The starting design was an 80-residue minibinder that lay with two helices against its target, a putative thiamin/hydroxymethyl pyrimidine-binding YkoF domain protein from Lactobacillales.

Target sequence: MTNEPIACAAGGIDITGCRVSLYPMKDHFAQQIVASIERTDTTAVWQQTDLFSTLFRGEAPSVVDAAAGLFINAYESKTHLVGEFTFSKGCPGDSAGDAFLNGDQAQPNKASNLMNGTFDVDCKYSFYVFRENNYMEEIATIVQLAETYGLAPRSAHYVTMLTGTANQLFGYFEAALAYAHDHLPHYVLEATVSVNSPSKKKAVSHD

Starting binder sequence: GLSRFAGLSPVEQEDAANYLEYMIYVYEVYLEEDGDPEELAEILGSLMRKFKRKFGVEFLDVDPEEAVEVARERYEELTN

This is the structural model for those sequences.
Amino acid sequence: MTNEPIACAAGGIDITGCRVSLYPMKDHFAQQIVASIERTDTTAVWQQTDLFSTLFRGEAPSVVDAAAGLFINAYESKTHLVGEFTFSKGCPGDSAGDAFLNGDQAQPNKASNLMNGTFDVDCKYSFYVFRENNYMEEIATIVQLAETYGLAPRSAHYVTMLTGTANQLFGYFEAALAYAHDHLPHYVLEATVSVNSPSKKKAVSHD
Amino acid sequence: GLSRFAGLSPVEQEDAANYLEYMIYVYEVYLEEDGDPEELAEILGSLMRKFKRKFGVEFLDVDPEEAVEVARERYEELTN
Repeated sequence: MTNEPIACAAGGIDITGCRVSLYPMKDHFAQQIVASIERTDTTAVWQQTDLFSTLFRGEAPSVVDAAAGLFINAYESKTHLVGEFTFSKGCPGDSAGDAFLNGDQAQPNKASNLMNGTFDVDCKYSFYVFRENNYMEEIATIVQLAETYGLAPRSAHYVTMLTGTANQLFGYFEAALAYAHDHLPHYVLEATVSVNSPSKKKAVSHD
Repeated sequence: GLSRFAGLSPVEQEDAANYLEYMIYVYEVYLEEDGDPEELAEILGSLMRKFKRKFGVEFLDVDPEEAVEVARERYEELTN
């Protein structure tokens, strides 16, 4: 029996995780969360929901697809919805050779997400790098990438602020994670995404 | 450590317990929020099928209240 740890990329792929918590600001919000999870196609990822959140693990494009699906499926046009997302590249303790780590980056929610994710969102996120001493250029590249997705990135203390559609945002997250996968050994992208905030007039004056 | 779960690793047993706790939560949410009982039955049925696929442990084909009682028993077996 070998005692060598199996690396996160033992099958030629790294495990990516996303923990999602949803906060619909309405009565009977828990049913909305449960129903949204059930409407999301999670066949391309490992998935487990607990009392605090839903966790997805797998290929990064599949994980982003499921996280986007969950958020978009929870959207209601008059409800303030907040999503909290922690994306990370996991290592030791992730299962290698699991069926969802077969190199197939399936996105079974993509068509539905493209159709339904056209609503506006605001996002604040932080990007943290571990096991690397020189990462400022990589973070700058990740932030600059948001401009090509039309997200109007702005710095604020401790975070980058983004504004766009849900589809622009999650498309950006997929691209950002792809870049991070290629350039950084271990990272966390922590995002708060908000839609229909009653205390915020959409930034018409900023457009 | 019960015979029903003996083929699962400690991590898998913890995952199974968390899954059962979620099933109990779904039932309680629908009860608390006066949710549609037909929708609840569909969701719990879906969760029971996923549980069997993921952990290899079968639920009986029962109504939602009985399924939750079974889930509570399984949870106790895994956590005690």

All structures and outcomes described here were computed predictions, plausible but not verified by measurement.

On binder helix 1, Y22 and Y25 rested on target T49 and L51, respectively, while V26, V29 and Y30 covered a helical patch formed by target A30, Q31 and V34. Binder E33 hydrogen-bonded to target H28, A30 and Q31. On binder helix 2, I43, S46 and K50 gathered around target E38, and K54 reached the backbone of target Q47. Each round made replacements in the best binder so far, termed the parent sequence.

## Round 1: K54R

Binder K54, which hydrogen-bonded to the backbone of target Q47, was replaced by arginine. The replacement was predicted to be affinity-enhancing and was carried forward. R54 kept the backbone bond, lay against target W46 and hydrogen-bonded to target Q48. Its broad guanidinium group probably helped by providing both a flat packing surface and additional donors.

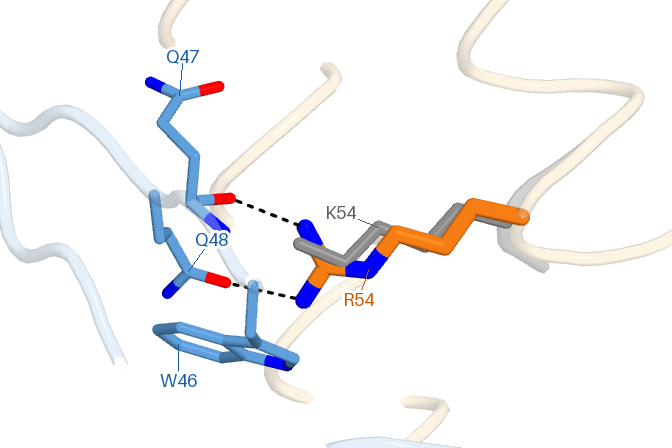
K54R beside target W46, Q47 and Q48, with the old side chain in gray, the new one in orange and target residues in blue. These views use one predicted model apiece and draw its polar contacts as dashes; the text follows the consensus of the predictions, so the two can differ.

## Round 2: Y22F, D34E, R54K

Binder Y22 rested on target T49, loop residue D34 grazed target Q31, and R54 engaged target W46 through Q48. All told, the Y22F/D34E/R54K variant was predicted to bind about as well as the parent sequence, which was retained.

The binder shifted, bringing F22 against target V34, I37 and T49, K54 to the backbone of target T42 and V45, and binder E14 and D15 onto target W46. E34 had no lasting contact. Binder Y30 and I43 left target V34, so gains and losses may have cancelled.

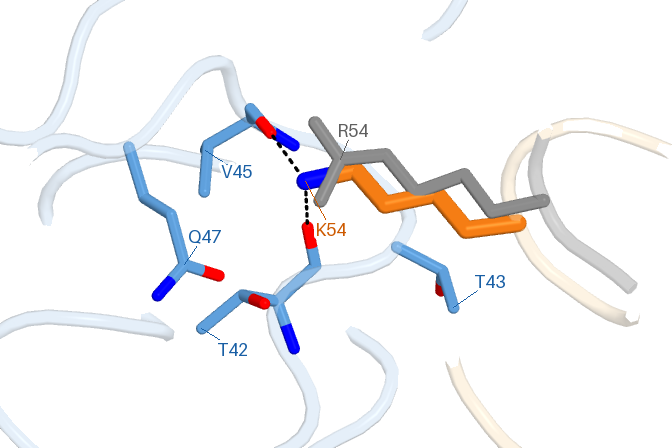
R54K near target T42, T43, V45 and Q47, with the old binder superimposed on the new pose.

## Round 3: Y30D

Aspartate replaced binder Y30, whose ring covered target Q31 and V34. For this variant, binding was expected to be far weaker than that of the parent sequence, and it was discarded. No reliable binding arrangement emerged. A short, charged side chain probably could not cover the nonpolar valine as the ring had, and would be costly to bury there.

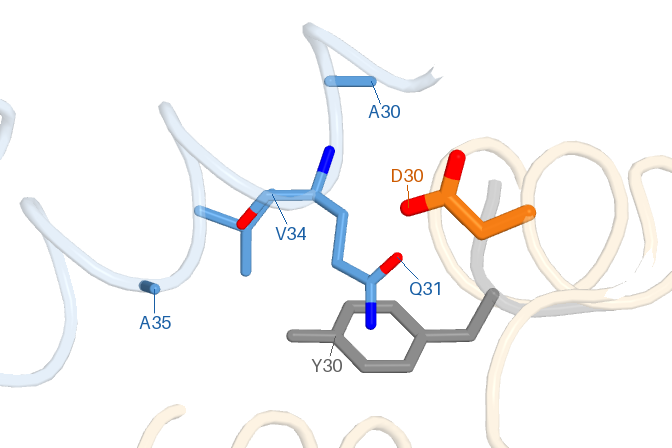
Y30D with target A30, Q31, V34 and A35.

## Round 4: Y22F, Y25L, R54K

Binder Y22 and Y25 lay on target T49 and L51, and R54 on target W46. In this binder, Y22F, Y25L and R54K together boosted predicted binding, and the variant became the parent sequence.

The binder moved much as in round 2. F22 contacted target V34, I37 and T49, a largely nonpolar patch suited to a ring without a hydroxyl. K54 bonded to the backbone of target T42 and V45, binder E14 and D15 met target W46, and L25 only brushed the target. This time, however, binder Y30 stayed on target V34. The smaller leucine may have let helix 1 settle better, although the two variants also differed at position 34.

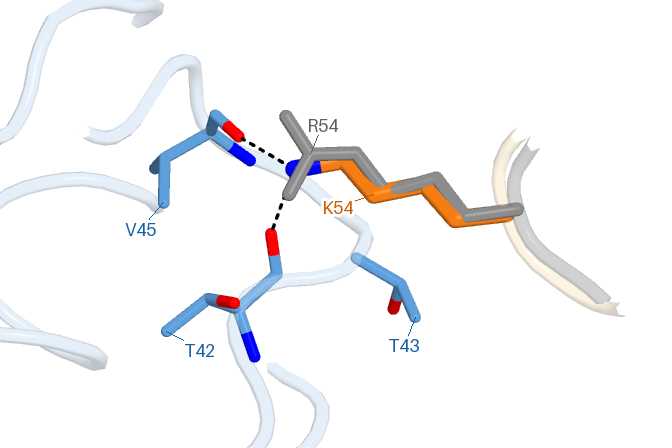
R54K near target T42, T43 and V45, with the old binder overlaid on the new pose.

## Round 5: V11L, E33Y

These replacements lay at opposite ends of binder helix 1, where V11 touched target G97 and F100, and E33 hydrogen-bonded to target H28, A30 and Q31. The pair was computed to be strongly affinity-reducing and was dropped. The variant could not be placed with confidence. Tyrosine probably could not reproduce the carboxylate's bonds to the backbone at the start of the target helix, though V11L may also have contributed.

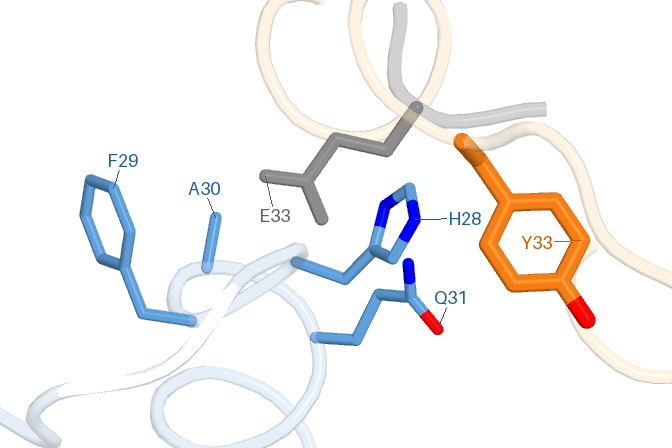
E33Y beside target H28, F29, A30 and Q31.

## Round 6: V11Y, F22V

Binder V11 contacted target G97 and F100, while F22 spanned target V34, I37 and T49. Overall, the V11Y/F22V variant bound far more weakly in the prediction and was not kept. Y11 lay against target W46 and F100 and bonded to the backbone of target R57, but V22 scarcely reached the target. The lost aromatic packing at position 22 plausibly outweighed the new contacts.

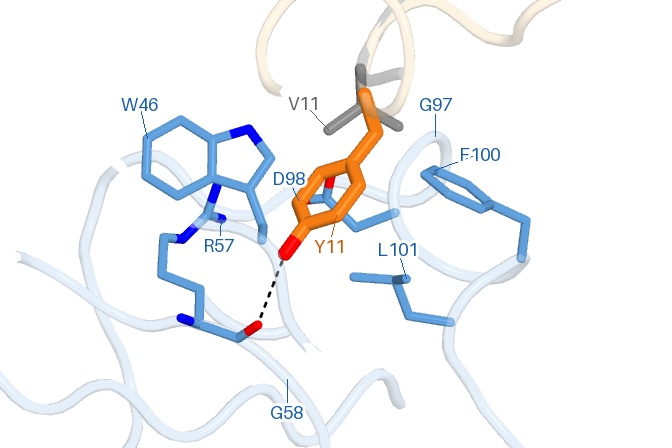
V11Y among target W46, R57, G97 and F100.

## Round 7: V11Y, E33Q, K54N

Binder V11 sat by target G97 and F100, E33 bonded around target Q31, and K54 reached the backbone of target T42 and V45. With V11Y, E33Q and K54N, expected binding fell far below that of the parent sequence, which stayed in place. No dependable complex was obtained. Removing the charge at position 33 or shortening the donor at position 54 could have disrupted backbone bonds, but the effects were not separable.

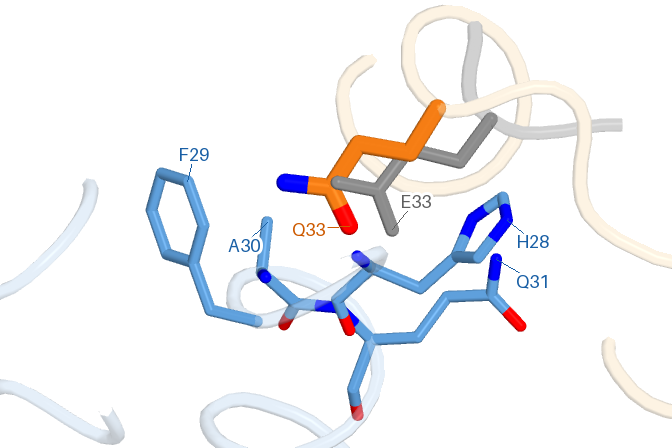
E33Q near target H28 through Q31, with the variant superimposed on the earlier design's pose.

## Round 8: N18F, E33Q

Binder N18, on helix 1, lay against target Q47 and Q48 and bonded to the Q47 backbone, while E33 held target H28, A30 and Q31. In this binder, N18F with E33Q sharply reduced modelled binding, and neither was adopted. The binder's placement was uncertain. Phenylalanine cannot hydrogen-bond through its side chain and glutamine lacks glutamate's charge, so both polar sites may have suffered.

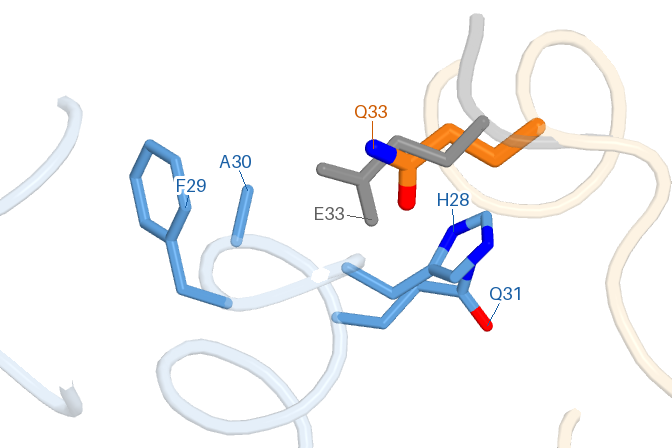
E33Q with target H28, F29, A30 and Q31, shown with the variant aligned to the earlier pose.

## Round 9: N18T

Threonine alone replaced binder N18, the amide bonded to the backbone of target Q47. The prediction classed N18T as strongly affinity-reducing, and the parent sequence was unchanged. No well-defined arrangement was found. Polarity alone appeared insufficient, perhaps because the shorter, branched threonine could not reach the target strand or suited the binder helix poorly.

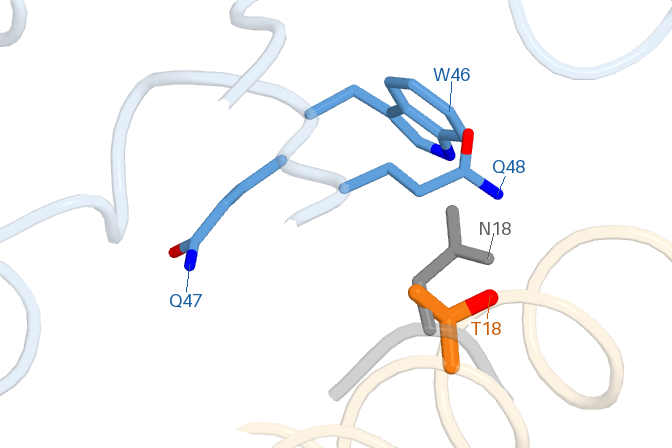
N18T beside target W46, Q47 and Q48.

## Round 10: E14P, E33P, R53K

Binder E14 rested on target W46, E33 bonded around target Q31, and R53 on helix 2 lightly touched target D41 and T43. Taken together, E14P, E33P and R53K were predicted to weaken binding greatly and were rejected. The new contacts could not be assigned reliably. Proline lacks a backbone amide hydrogen, so these replacements may have distorted helix 1 as well as removing interface side chains.

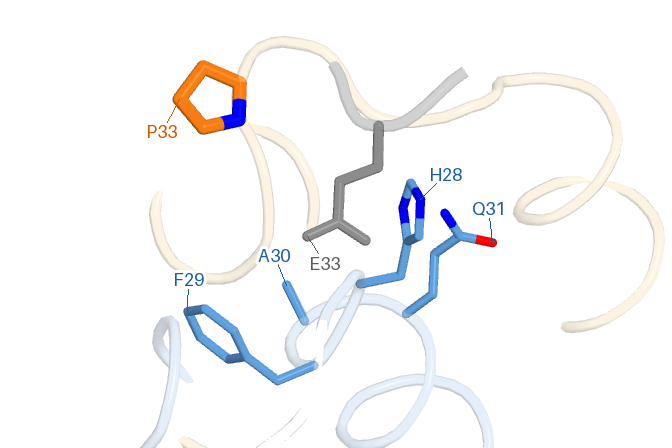
E33P near target H28 through Q31, with the variant overlaid on the earlier design's pose.

## Round 11: Y19N, L31E

On binder helix 1, Y19 skimmed target T42 and Q47, and L31 had no persistent target contact. For the Y19N/L31E variant, binding was expected to be stronger, and it became the parent sequence. N19 only grazed target Q47 and E31 remained off the interface, so the contacts did not explain the gain.

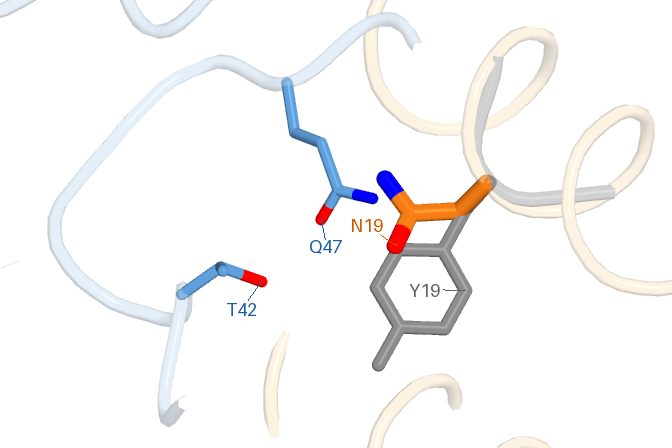
Y19N with target T42 and Q47.

## Round 12: D15A, Y30R, R53W

Binder D15 touched target W46 and bonded to the target Q47 backbone, Y30 covered target Q31 and V34, and R53 now formed a salt bridge with target D41. In this binder, D15A, Y30R and R53W greatly reduced predicted binding and were set aside. No trustworthy pose resulted. Each replacement could have removed a useful interaction; as in round 3, one put a charge where a ring had covered target V34.

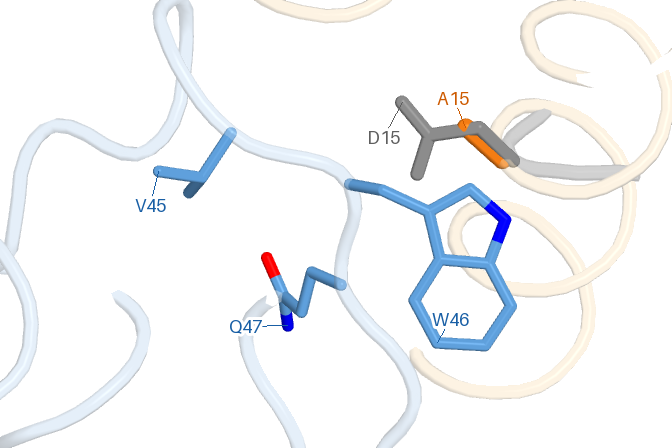
D15A near target V45, W46 and Q47, with the variant aligned to the earlier pose.

## Round 13: V11N, E12W, F22Q

Binder V11 contacted target G97, D98 and F100, E12 brushed target F100, and F22 covered target V34, I37 and T49. The V11N/E12W/F22Q combination was modelled as strongly affinity-reducing and was not retained.

N11 made a backbone hydrogen bond with target W46, W12 lay on target F100, and Q22 touched target I37 and bonded to target Q47 and T49. However, position 22 no longer covered target V34, and binder E33 lost contacts with target H28 and A30. The added polar bonds apparently could not offset these losses.

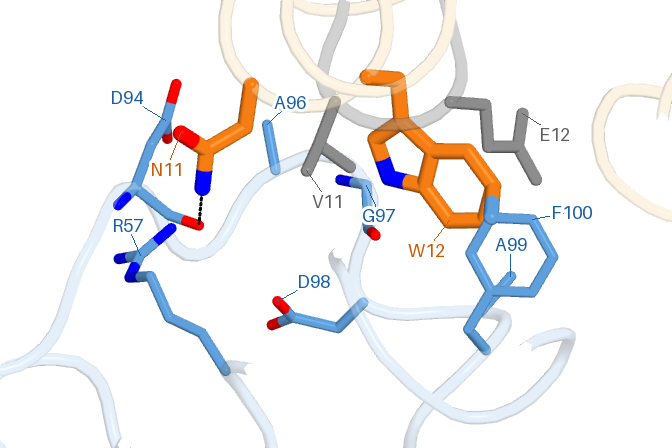
V11N and E12W near target R57, G97, D98 and F100.

## Round 14: E14F, F22V, E39Y

Binder E14 hydrogen-bonded to target W46, F22 occupied the patch around target I37, and E39 on helix 2 just reached target Q31. All told, the E14F/F22V/E39Y variant was predicted to bind much more weakly and was discarded. Its position on the target was unresolved. F22V, shared with round 6, was a plausible cause, though it was never tested alone and E14F also removed a hydrogen-bonding group.

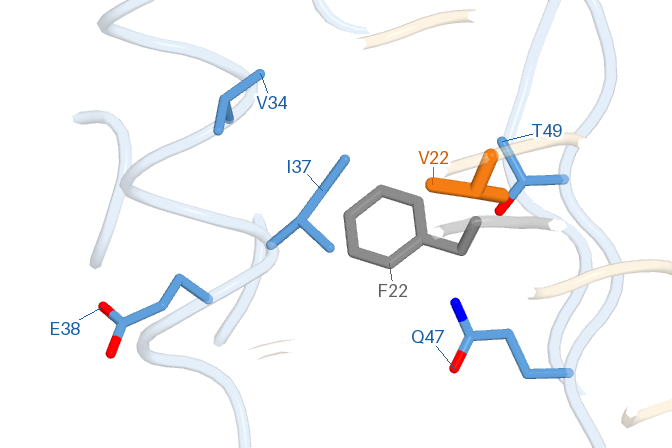
F22V among target V34, I37, E38, Q47 and T49.

## Round 15: D61G

Glycine replaced binder D61, a loop residue without a stable target contact. Binding was expected to be on par with that of the parent sequence, which was kept. G61 likewise stayed off the interface. Elsewhere, binder V11 lost target G97, binder E33 lost target A30, and binder E14 approached the like-charged target D98, with no evident net effect.

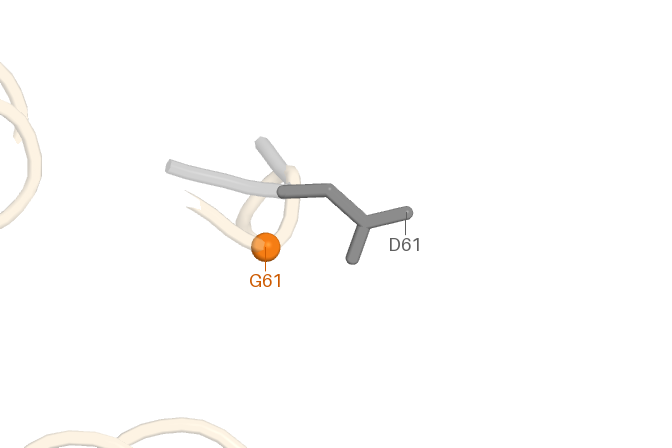
D61G in the binder loop, with no target residue near enough to be drawn.

## Round 16: E12R, D34E, D61G

Binder E12 lightly touched target F100, while loop residues D34 and D61 had no lasting target contacts. In this binder, E12R, D34E and D61G boosted predicted binding, and all were carried forward. R12 still only brushed target F100, and E34 and G61 stayed clear, leaving the gain unexplained by contacts. Since D61G alone had been neutral, the other replacements probably mattered, perhaps through a less negative binder surface near target D98.

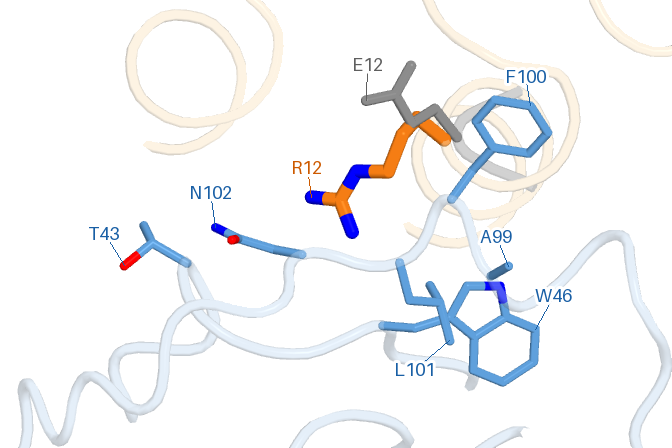
E12R near target T43, W46, F100 and L101.

## Round 17: F22Y, L25M, V26W

In the middle of binder helix 1, F22 covered target V34, I37 and T49, L25 touched target T49, and V26 met target V34. Overall, the F22Y/L25M/V26W variant was computed to bind far more weakly and was not adopted.

The binder shifted, with Y22 leaving target V34, M25 reaching target D50 and L51, and W26 spreading over target A30, V34 and L51. Binder V29 lost target A30 and Q31, and N18 no longer lay against target Q47. The added bulk probably displaced the helix from a closely fitting surface.

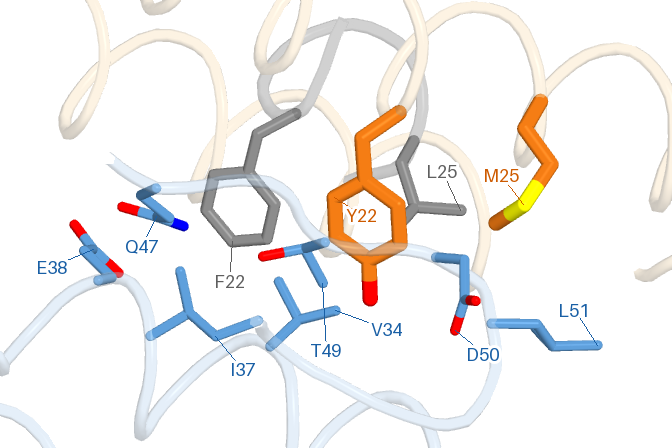
F22Y and L25M with target V34, I37, T49, D50 and L51.

## The final design and what the target favors

The best design came from round 16 and was predicted to bind far better than the start, with a confidently modelled interface. It carried E12R, Y19N, Y22F, Y25L, L31E, D34E and D61G, and position 54 had returned to lysine.

Final binder sequence: GLSRFAGLSPVRQEDAANNLEFMILVYEVYEEEEGDPEELAEILGSLMRKFKRKFGVEFLGVDPEEAVEVARERYEELTN

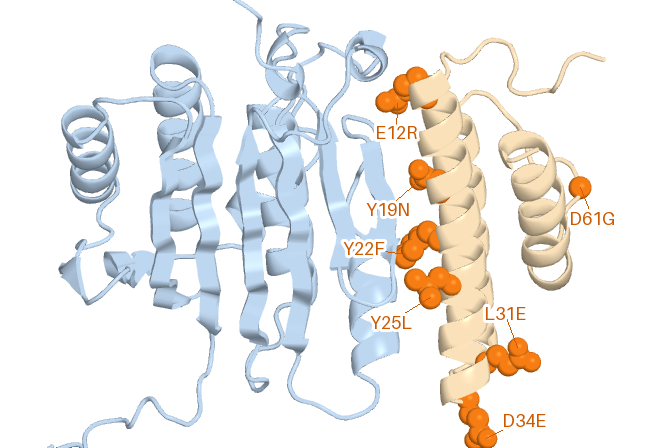
The final complex, with the target in pale blue, the binder in pale orange and side chains that differ from the start as orange spheres.

The predictions favored a closely fitted nonpolar face on binder helix 1: phenylalanine at position 22 over target V34, I37 and T49, modest aliphatic residues at 25, 26 and 29, and tyrosine at 30 over target Q31 and V34. Polar binder residues flanked this face, with E14, D15 and N18 along target W46 through Q48, and E33 at target H28 and Q31. Binder V11 added packing against target F100 and L101. On helix 2, I43, S46, L47 and K50 surrounded target E38, and the long donor K54 reached the backbone of target T42 and V45.

The clearest replacements to avoid were Y30D and N18T, each of which greatly weakened predicted binding alone. Combined replacements argued, less directly, against a small or polar residue at position 22, extra bulk across positions 22, 25 and 26, loss of E33, and proline in helix 1. New contacts did not ensure improvement, and the predictions favored preserving the nonpolar face and its flanking hydrogen bonds while varying peripheral residues.